Interviewer: The target is methyltransferase type 12 from Paracoccaceae: MREFGLFLGQMIRKPAQVSALAPSSRHLARALAEPIGPQTGLVAEFGPGTGTITRAILDRGLPPENLTLFELNPVFARRLHSRFPGVRVENRPAQDIGTAGLSGLDAVISGLPLLSMNEQLQHAILSAAFQALKPGGIFVQFTYGPRPPLAHGLQHELGLEVRRGPQVLLNMPPARVYHYHRISAQAPRAA

The starting nanobody, numbered sequentially rather than by an antibody scheme, is: QVQLVESGGGMVQPGGSLRLSCAASGFTFSSAFMSWVRRAPGKGPEWVSTIINKGGYEDYADSVKGRFTISRDNAKNTLYLQMNSLKPEDTALYYCAKIAPGFELPLDYWGQGTQVTVSS

This is the structural model for those sequences.
């Protein structure tokens, strides 16, 4: 795909400064993967790119057959398939997780830049993720900003609560991890 | 092509003020988180501040809190850094940086930088 080749070329700007940031990215990937372990059931990852988070998830001991990746870019999707044997790779948007047949997930780990997306897209992604998650499942997201990634109105509309996960001070810029889950007992709400 | 052009640097005495600007083009500025990063002589890059795409939420390194203010004007595609109560240790090349849409390259585009020198 010619557009993807141009995208890769444009991503390689200021190589020396990029190299200085790589170790911090591994710290954030480990923080995102922290809730995962050998007993974790099914997991989806959104926006894995070159697979730094994917590696961190597998390093937590998750069986590869329990992990499904959603990657929109077909060149990344092919590389991920090759790099991570046994991991299912879907070349689809994250919001298609339900139509890909996934349900009963323990966790969704997101590498997506959720805060740079409009609220309609955020809503579509989170709704689809939580429909695929089991009731106690979690959606894990990072942000480089000072607040949780969802606007309070959208978080409320979706019936979600948020908890702070790890803060990654060694990352540049500093990053925070957030865990979203459904408020228990969706109906009836507070009477 | 993404371009970030910093300006407003210069020489200033300790206790002085400067306002840096960053003109952005080649991407949807109002959708991007933006940062200021500085590099002092002989040191690696140091994160200074981040602002979210719409403004209203900002974060700062401890070394600059209370003295520096990040802001943006999305209608003008411009990022700002107001620097007050400047100290000699603020001497650095200041870069405007775009936060990447993906995980793996947190700061994907940087400007050329603008020099700030704080000395007597």
């Amino acid at each position: 795909m010619r557009e993807f080749g141009l995208f890769l070329g444009q991503m390689i700007r200021k190589p020396a400064q990029v190299s200085a940031l790589a170790p911090s990215s591994r710290h954030l990937a480990r923080a995102l993967a922290e809730p995962i372990g050998p007993q974790t059931g099914l997991v989806a990852e959104f926006g894995p790119g070159t697979g730094t988070i994917t590696r961190a998830i597998l390093d937590r001991g998750l069986p590869p057959e329990n992990l499904t990746l959603f990657e929109l870019n077909p060149v990344f999707a092919r590389r991920l398939h090759s790099r991570f044997p046994g991991v299912r790779v879907e070349n689809r948007p994250a919001q298609d997780i339900g139509t890909a047949g996934l349900s009963g997930l323990d966790a969704v780990i997101s590498g997506l830049p959720l805060l740079s997306m409009n609220e309609q897209l955020q809503h579509a992604i989170l709704s689809a993720a939580f429909q695929a998650l089991k009731p106690g499942g979690i959606f894990v997201q990072f942000t480089y900003g000072p607040r949780p990634p969802l606007a309070h109105g959208l978080q409320h509309e979706l019936g979600l609560e948020v908890r702070r996960g790890p803060q990654v001070l060694l990352n540049m810029p500093p990053a925070r991890v957030y865990h979203y889950h459904r408020i228990s007992a969706q109906a009836p709400r507070a009477a | 092509q993404v371009q970030l052009v910093e300006s407003g640097g210069g020489m200033v005495q300790p206790g002085g003020s400067l306002r840096l600007s960053c003109a952005a083009s080649g991407f949807t500025f109002s959708s991007a988180f933006m940062s200021w990063v500085r590099r002092a002589p002989g040191k690696g890059p140091e994160w200074v501040s981040t602002i979210i795409n719409k403004g209203g939420y900002e974060d700062y390194a401890d070394s600059v809190k209370g003295r520096f203010t990040i802001s943006r004007d999305n209608a003008k595609n411009t990022l700002y850094l107001q620097m007050n109560s400047l100290k000699p240790e603020d001497t650095a090349l200041y870069y405007c940086a775009k936060i990447a849409p993906g995980f793996e390259l947190p700061l994907d585009y940087w400007g050329q930088g603008t020099q700030v020198t704080v000395s007597s």

Designer: Every structure and binding outcome here is computed, not measured.

Interviewer: Leu105Ile, in the binder's CDR3 loop: good idea or bad idea?

Designer: The start has no reliable pose, so its contacts are unknown. Neither, really: predicted binding holds steady. Ile105 touches target Phe7, but the start remains the running best.

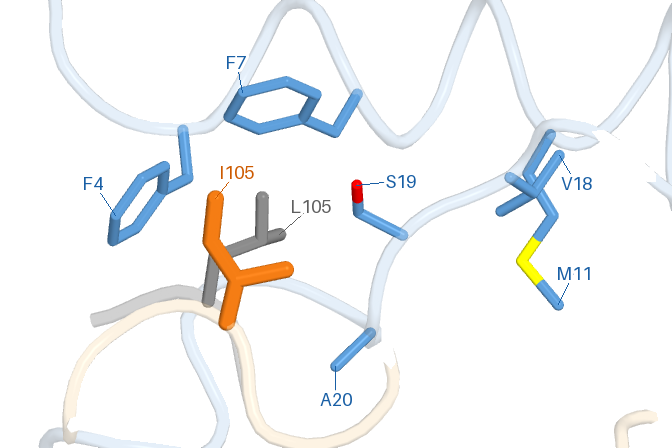
Leu105Ile near target Phe4 and Phe7, with the old side chain gray, the new orange and target residues blue. Throughout, dashed lines are the polar contacts of just the one model drawn; some don't hold up in repeat predictions, and the text doesn't count them.

Interviewer: True or false: Glu104Lys, next door, costs some binding.

Designer: True, in the prediction. The pose stays uncertain, so no contact explains why reversing the charge hurts.

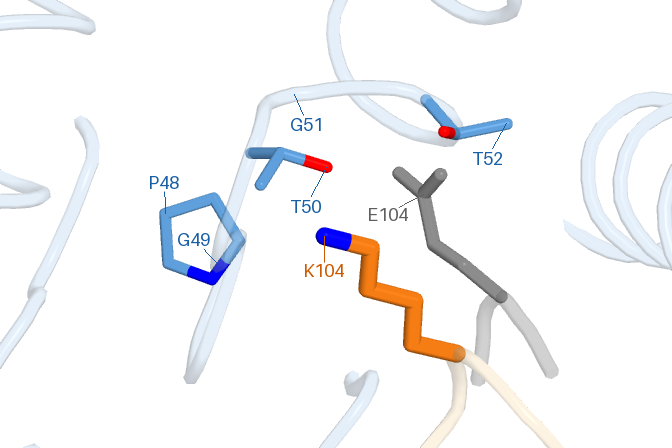
Glu104Lys near target Thr50 and Thr52.

Interviewer: Suppose Glu104Gly removes that side chain. What happens?

Designer: Little change is predicted, and the pose remains unresolved. Losing the acid seems more tolerable than gaining lysine.

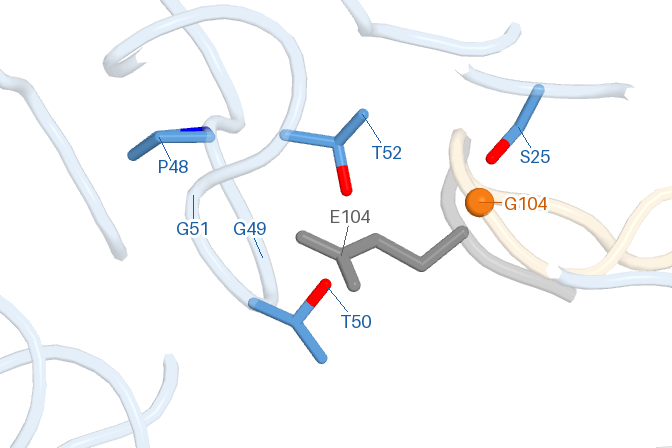
Glu104Gly near target Ser25, Thr50 and Thr52.

Interviewer: Your verdict on Ile99Tyr, also in CDR3: help, hindrance or neither?

Designer: A predicted hindrance. The ring may be too bulky, though there is no dependable pose to check.

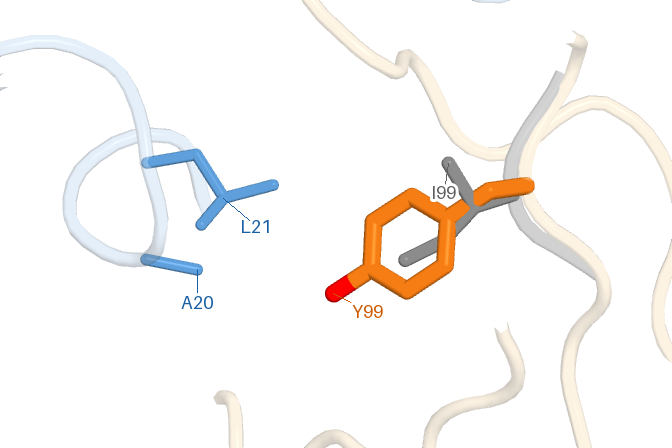
Ile99Tyr near target Ala20 and Leu21, with the old binder laid onto the new pose.

Interviewer: And Ile99Arg, good idea or bad?

Designer: Bad; predicted binding drops. Contacts remain unknown, but a long, charged side chain may fit poorly.

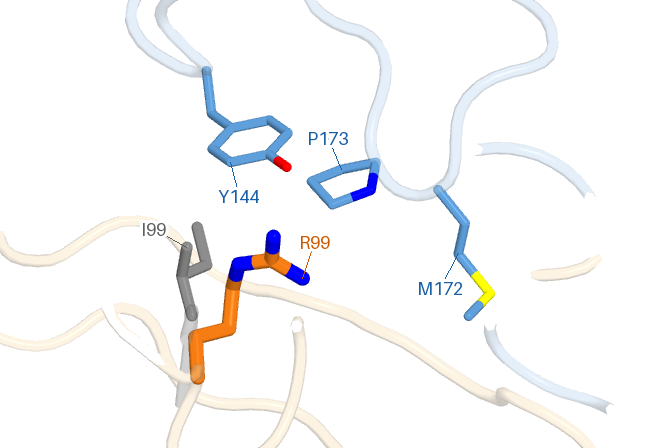
Ile99Arg near target Tyr144, Met172 and Pro173.

Interviewer: True or false: Ile99Phe loses binding.

Designer: True, as modelled, again without a settled pose. Phenylalanine is hydrophobic like isoleucine, so size is the likelier problem shared by these three mutants.

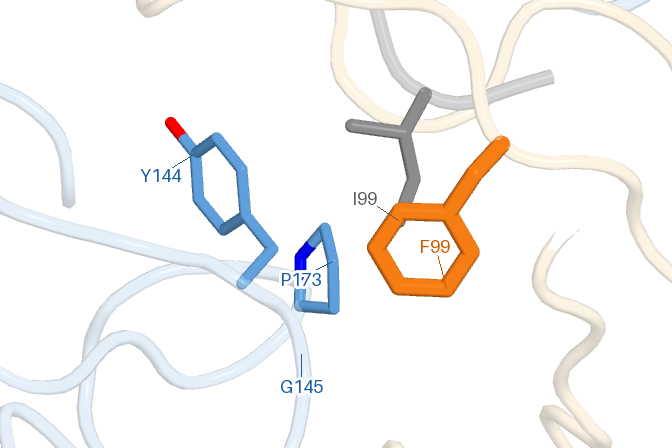
Ile99Phe near target Tyr144, Gly145 and Pro173.

Interviewer: What would Leu107Asn do in that loop?

Designer: Binding is expected to weaken. The position may need a hydrophobic side chain, but this mutant cannot be placed reliably either.

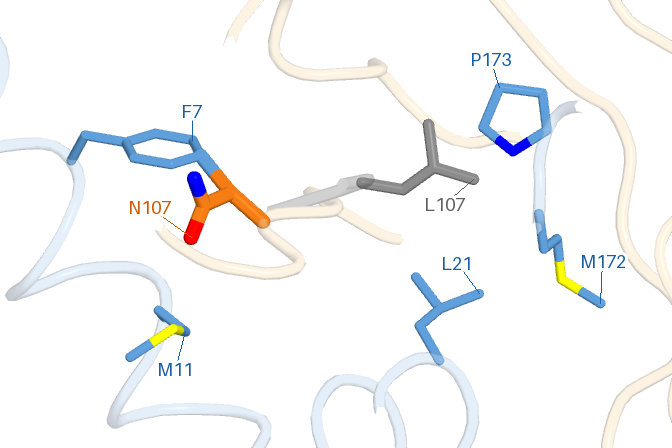
Leu107Asn near target Met172 and Pro173.

Interviewer: Is Ala100Ser, still in CDR3, a help or a hindrance?

Designer: A predicted help, and it becomes the running best. The binder now has a credible pose, with Ser100 just grazing target Tyr144. That hardly explains the gain; perhaps the hydroxyl influences the loop's shape.

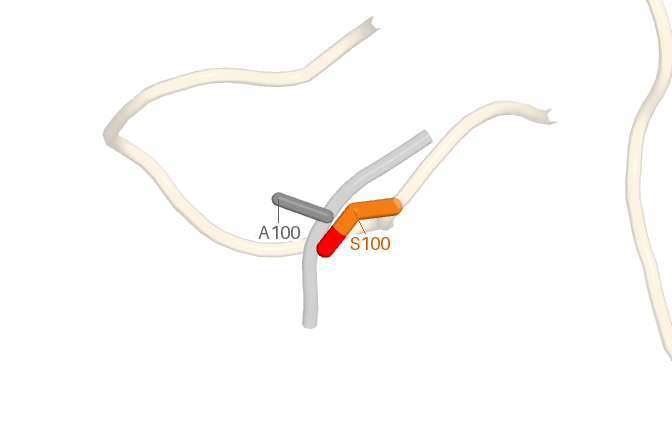
Ala100Ser, with no target residue close enough to draw.

Interviewer: In CDR1, Phe33 rests against target Leu115 and Gly145. Is Phe33Trp a good idea?

Designer: Neither good nor bad; predicted binding holds. Tryptophan keeps those contacts and adds target Tyr144 and Arg147, but the smaller ring apparently suffices. Phe33 stays.

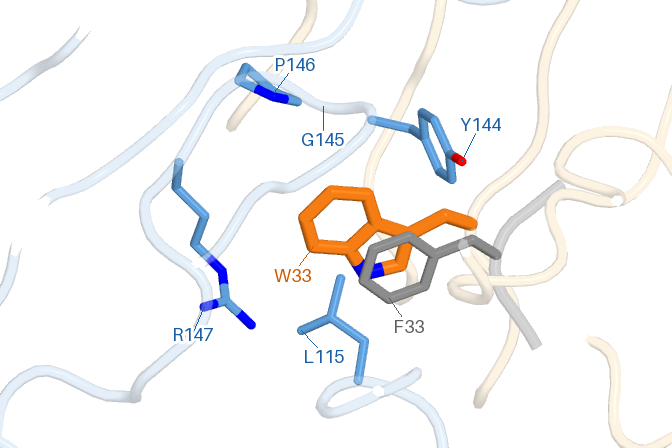
Phe33Trp near target Leu115, Tyr144, Gly145 and Arg147.

Interviewer: CDR3's Tyr109 only brushes target Arg13. True or false: Tyr109Arg costs binding.

Designer: False; modelled binding is retained. The pose shifts and Arg109 finds no lasting partner, suggesting that the old contact matters little. The mutation is not kept.

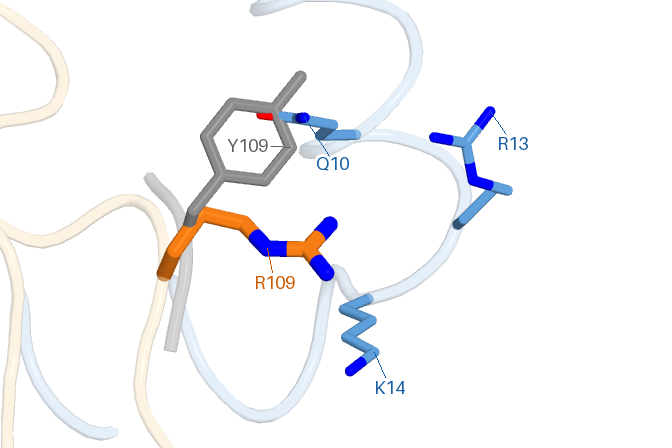
Tyr109Arg near target Gln10, Arg13 and Lys14.

Interviewer: Tyr57 in CDR2 lies against target Arg147. Suppose Tyr57Asp is introduced?

Designer: Predicted binding improves, making this the running best. Asp57 contacts target Pro146 and forms a salt bridge with target Arg147. A negative carboxylate probably suits that positive side chain better than tyrosine's ring does.

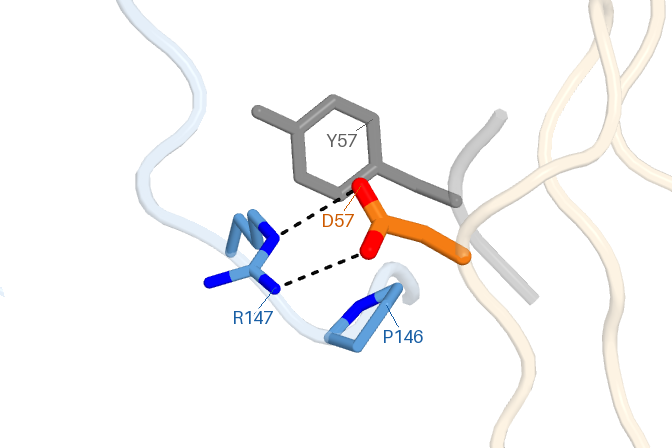
Tyr57Asp near target Pro146 and Arg147.

Interviewer: Ala32 in CDR1 makes no consistent target contact. Your verdict on Ala32Tyr?

Designer: A help, by prediction, and it carries forward. Tyr32 has no consistent contact either, but neighboring Phe33 now reaches target Tyr144, so the benefit may be indirect.

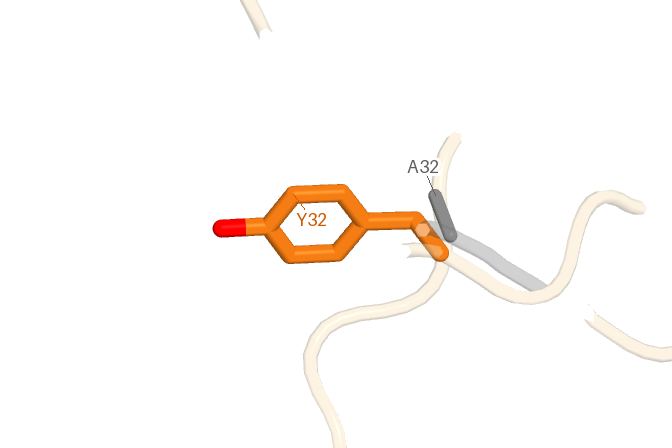
Ala32Tyr, with no target residue close enough to draw.

Interviewer: In CDR3, Ile99 now touches target Tyr144 and Pro173, and Leu105 touches target Phe4 and Phe7. Ile99Val with Leu105Asn: good idea or bad?

Designer: Good; predicted affinity rises, and both join the running best. Val99 keeps only target Tyr144, while Asn105 has no stable target partner. The binder's Pro45 gains target Met172, and its Glu104 loses a hydrogen bond to target Thr50. Smaller valine fits the apparent dislike of bulk at 99, but neither mutation can be credited alone.

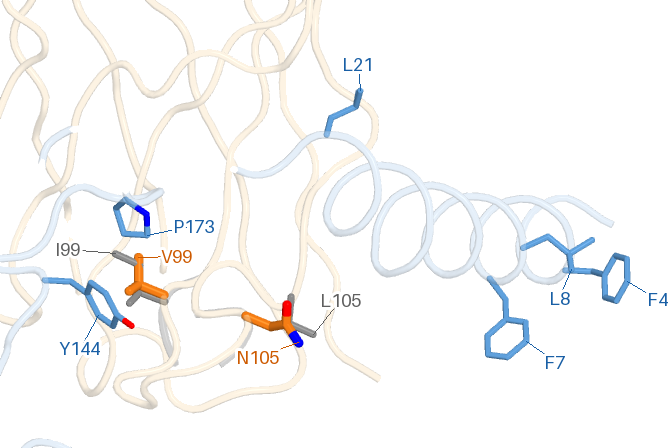
Ile99Val and Leu105Asn near target Phe4, Phe7, Tyr144 and Pro173.

Interviewer: Binder Asp57 touches target Pro146 and pairs with Arg147 beside it. True or false: Asp57Thr costs binding.

Designer: True, predicted binding falls. Threonine keeps the proline contact but loses the arginine altogether, which is the likely cost.

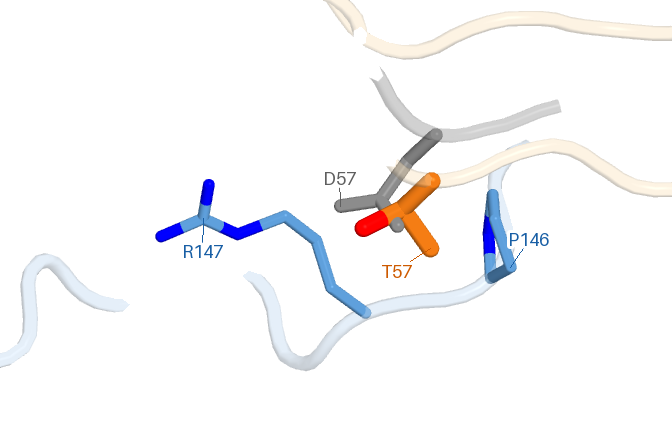
Asp57Thr near target Pro146 and Arg147.

Interviewer: Asp57 stays, then. CDR3's Phe103 nestles among target Ser25, Leu28, Ala29, Leu32, Thr52, Ile53 and Phe142, and its backbone hydrogen-bonds to target Tyr144. Suppose Asp57Ser and Phe103Pro come together?

Designer: Little change is predicted, so the running best stands. Ser57 keeps target Pro146 and hydrogen-bonds to target Arg147, while Pro103 retains only target Ile53 and Phe142. The pose shifts, adding contacts at target Met172 and Pro173 and losing others at Gly145 and Ser116. Gains may offset losses, but the two mutations' effects cannot be separated.

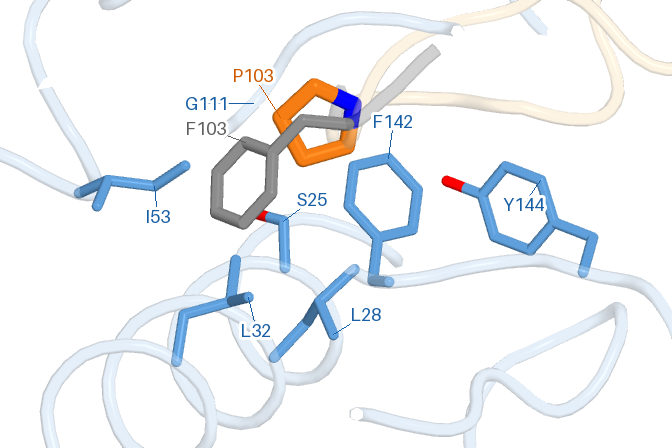
Phe103Pro near target Leu28, Leu32, Ile53 and Phe142.

Interviewer: CDR2's Asp59 forms a salt bridge with target Arg176. Is Asp59Ser a help, a hindrance or neither?

Designer: Neither, as computed, and it is not kept. Ser59 loses steady contact, while binder Val37 reaches target Met172 and binder Glu104 regains its bond to target Thr50. The bridge seems dispensable, or else compensated for.

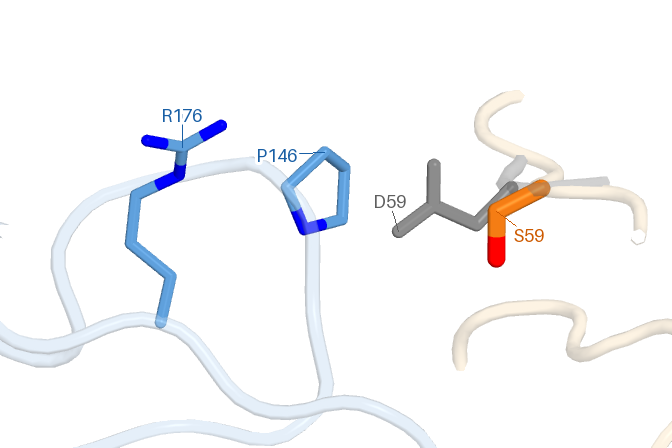
Asp59Ser near target Pro146 and Arg176.

Interviewer: Back to binder Phe103 in its largely helical pocket. Phe103Asn: good idea or bad?

Designer: Bad; predicted binding drops. Asn103 keeps only target Ile53 and Phe142, and the backbone hydrogen bond goes. The pose shifts, trading contacts elsewhere. Proline keeps the same two partners, so asparagine's polarity may be the trouble in this hydrophobic pocket, although the proline mutant also carries Asp57Ser.

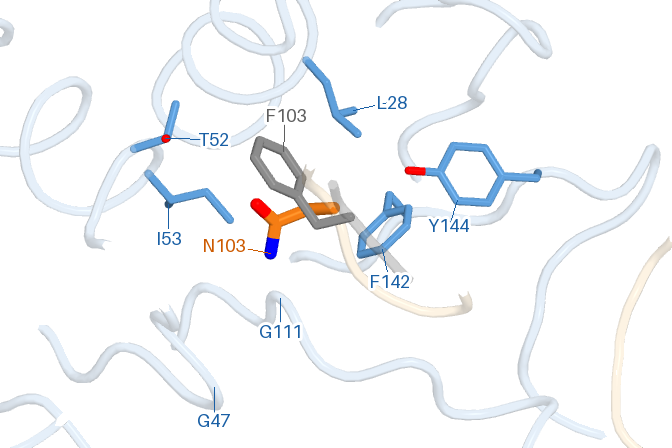
Phe103Asn near target Leu28, Ile53, Phe142 and Tyr144.

Interviewer: True or false: Asp57Gln, replacing the acid paired with target Arg147, costs binding.

Designer: False; predicted binding is about level, and the running best is unchanged. Gln57 touches target Pro146 and Arg147 without a salt bridge. In a shifted pose, the framework gains contacts with target Lys14, Val18 and Met172, while binder Ile52 leaves target Pro146. A polar side chain that reaches the arginine may be enough.

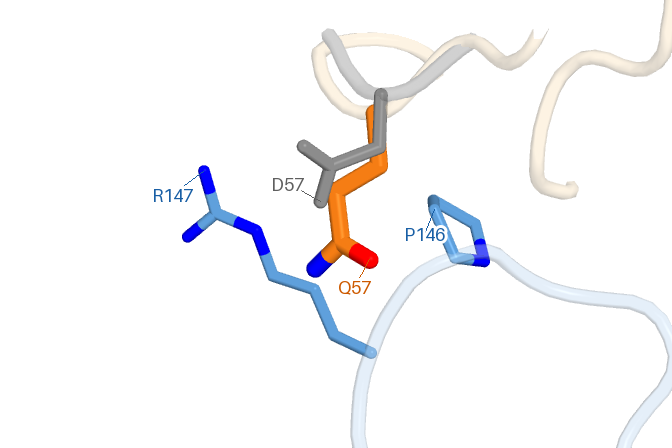
Asp57Gln near target Pro146 and Arg147.

Interviewer: Which design is best overall?

Designer: The one carrying Ala32Tyr, Tyr57Asp, Ile99Val, Ala100Ser and Leu105Asn. It ranks far above the start, with a confidently predicted interface: QVQLVESGGGMVQPGGSLRLSCAASGFTFSSYFMSWVRRAPGKGPEWVSTIINKGGDEDYADSVKGRFTISRDNAKNTLYLQMNSLKPEDTALYYCAKVSPGFENPLDYWGQGTQVTVSS

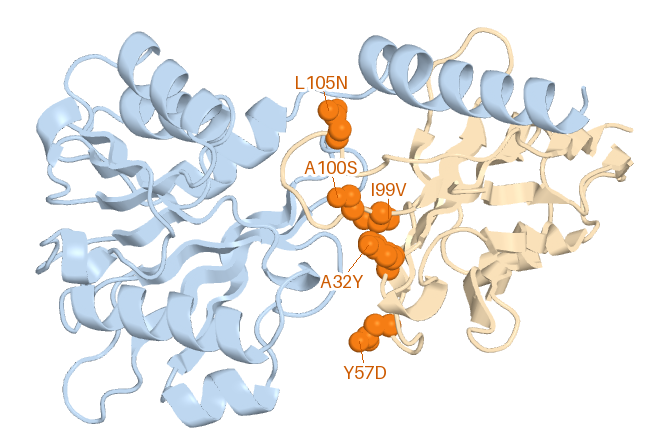
The whole final complex, with the target pale blue, the binder pale orange and side chains that differ from the start as orange spheres.

Interviewer: What does this target want from a binder?

Designer: The predictions favor a CDR3 with hydrophobic anchors. Its Phe103 fills the pocket around target Leu28, Leu32, Ile53 and Phe142, and the backbones of Gly102 and Phe103 hydrogen-bond to target Tyr144. Binder Pro101 meets target Leu115, and binder Glu104 hydrogen-bonds to target Ser25 and Thr52. The binder's Pro106 and Leu107, with framework Pro45 and Trp47, cover the target's Met172 to Pro174 loop.

Elsewhere in the binder, they favor an aromatic ring at 33 and a polar residue at 57 that reaches target Arg147, such as aspartate or glutamine. Tyr32 and Ser100 are favored despite little direct contact, as is Val99 paired with Asn105, while Asp59's salt bridge appears optional. They disfavor bulky residues at 99, lysine at 104, threonine at 57, and asparagine at 103 or 107.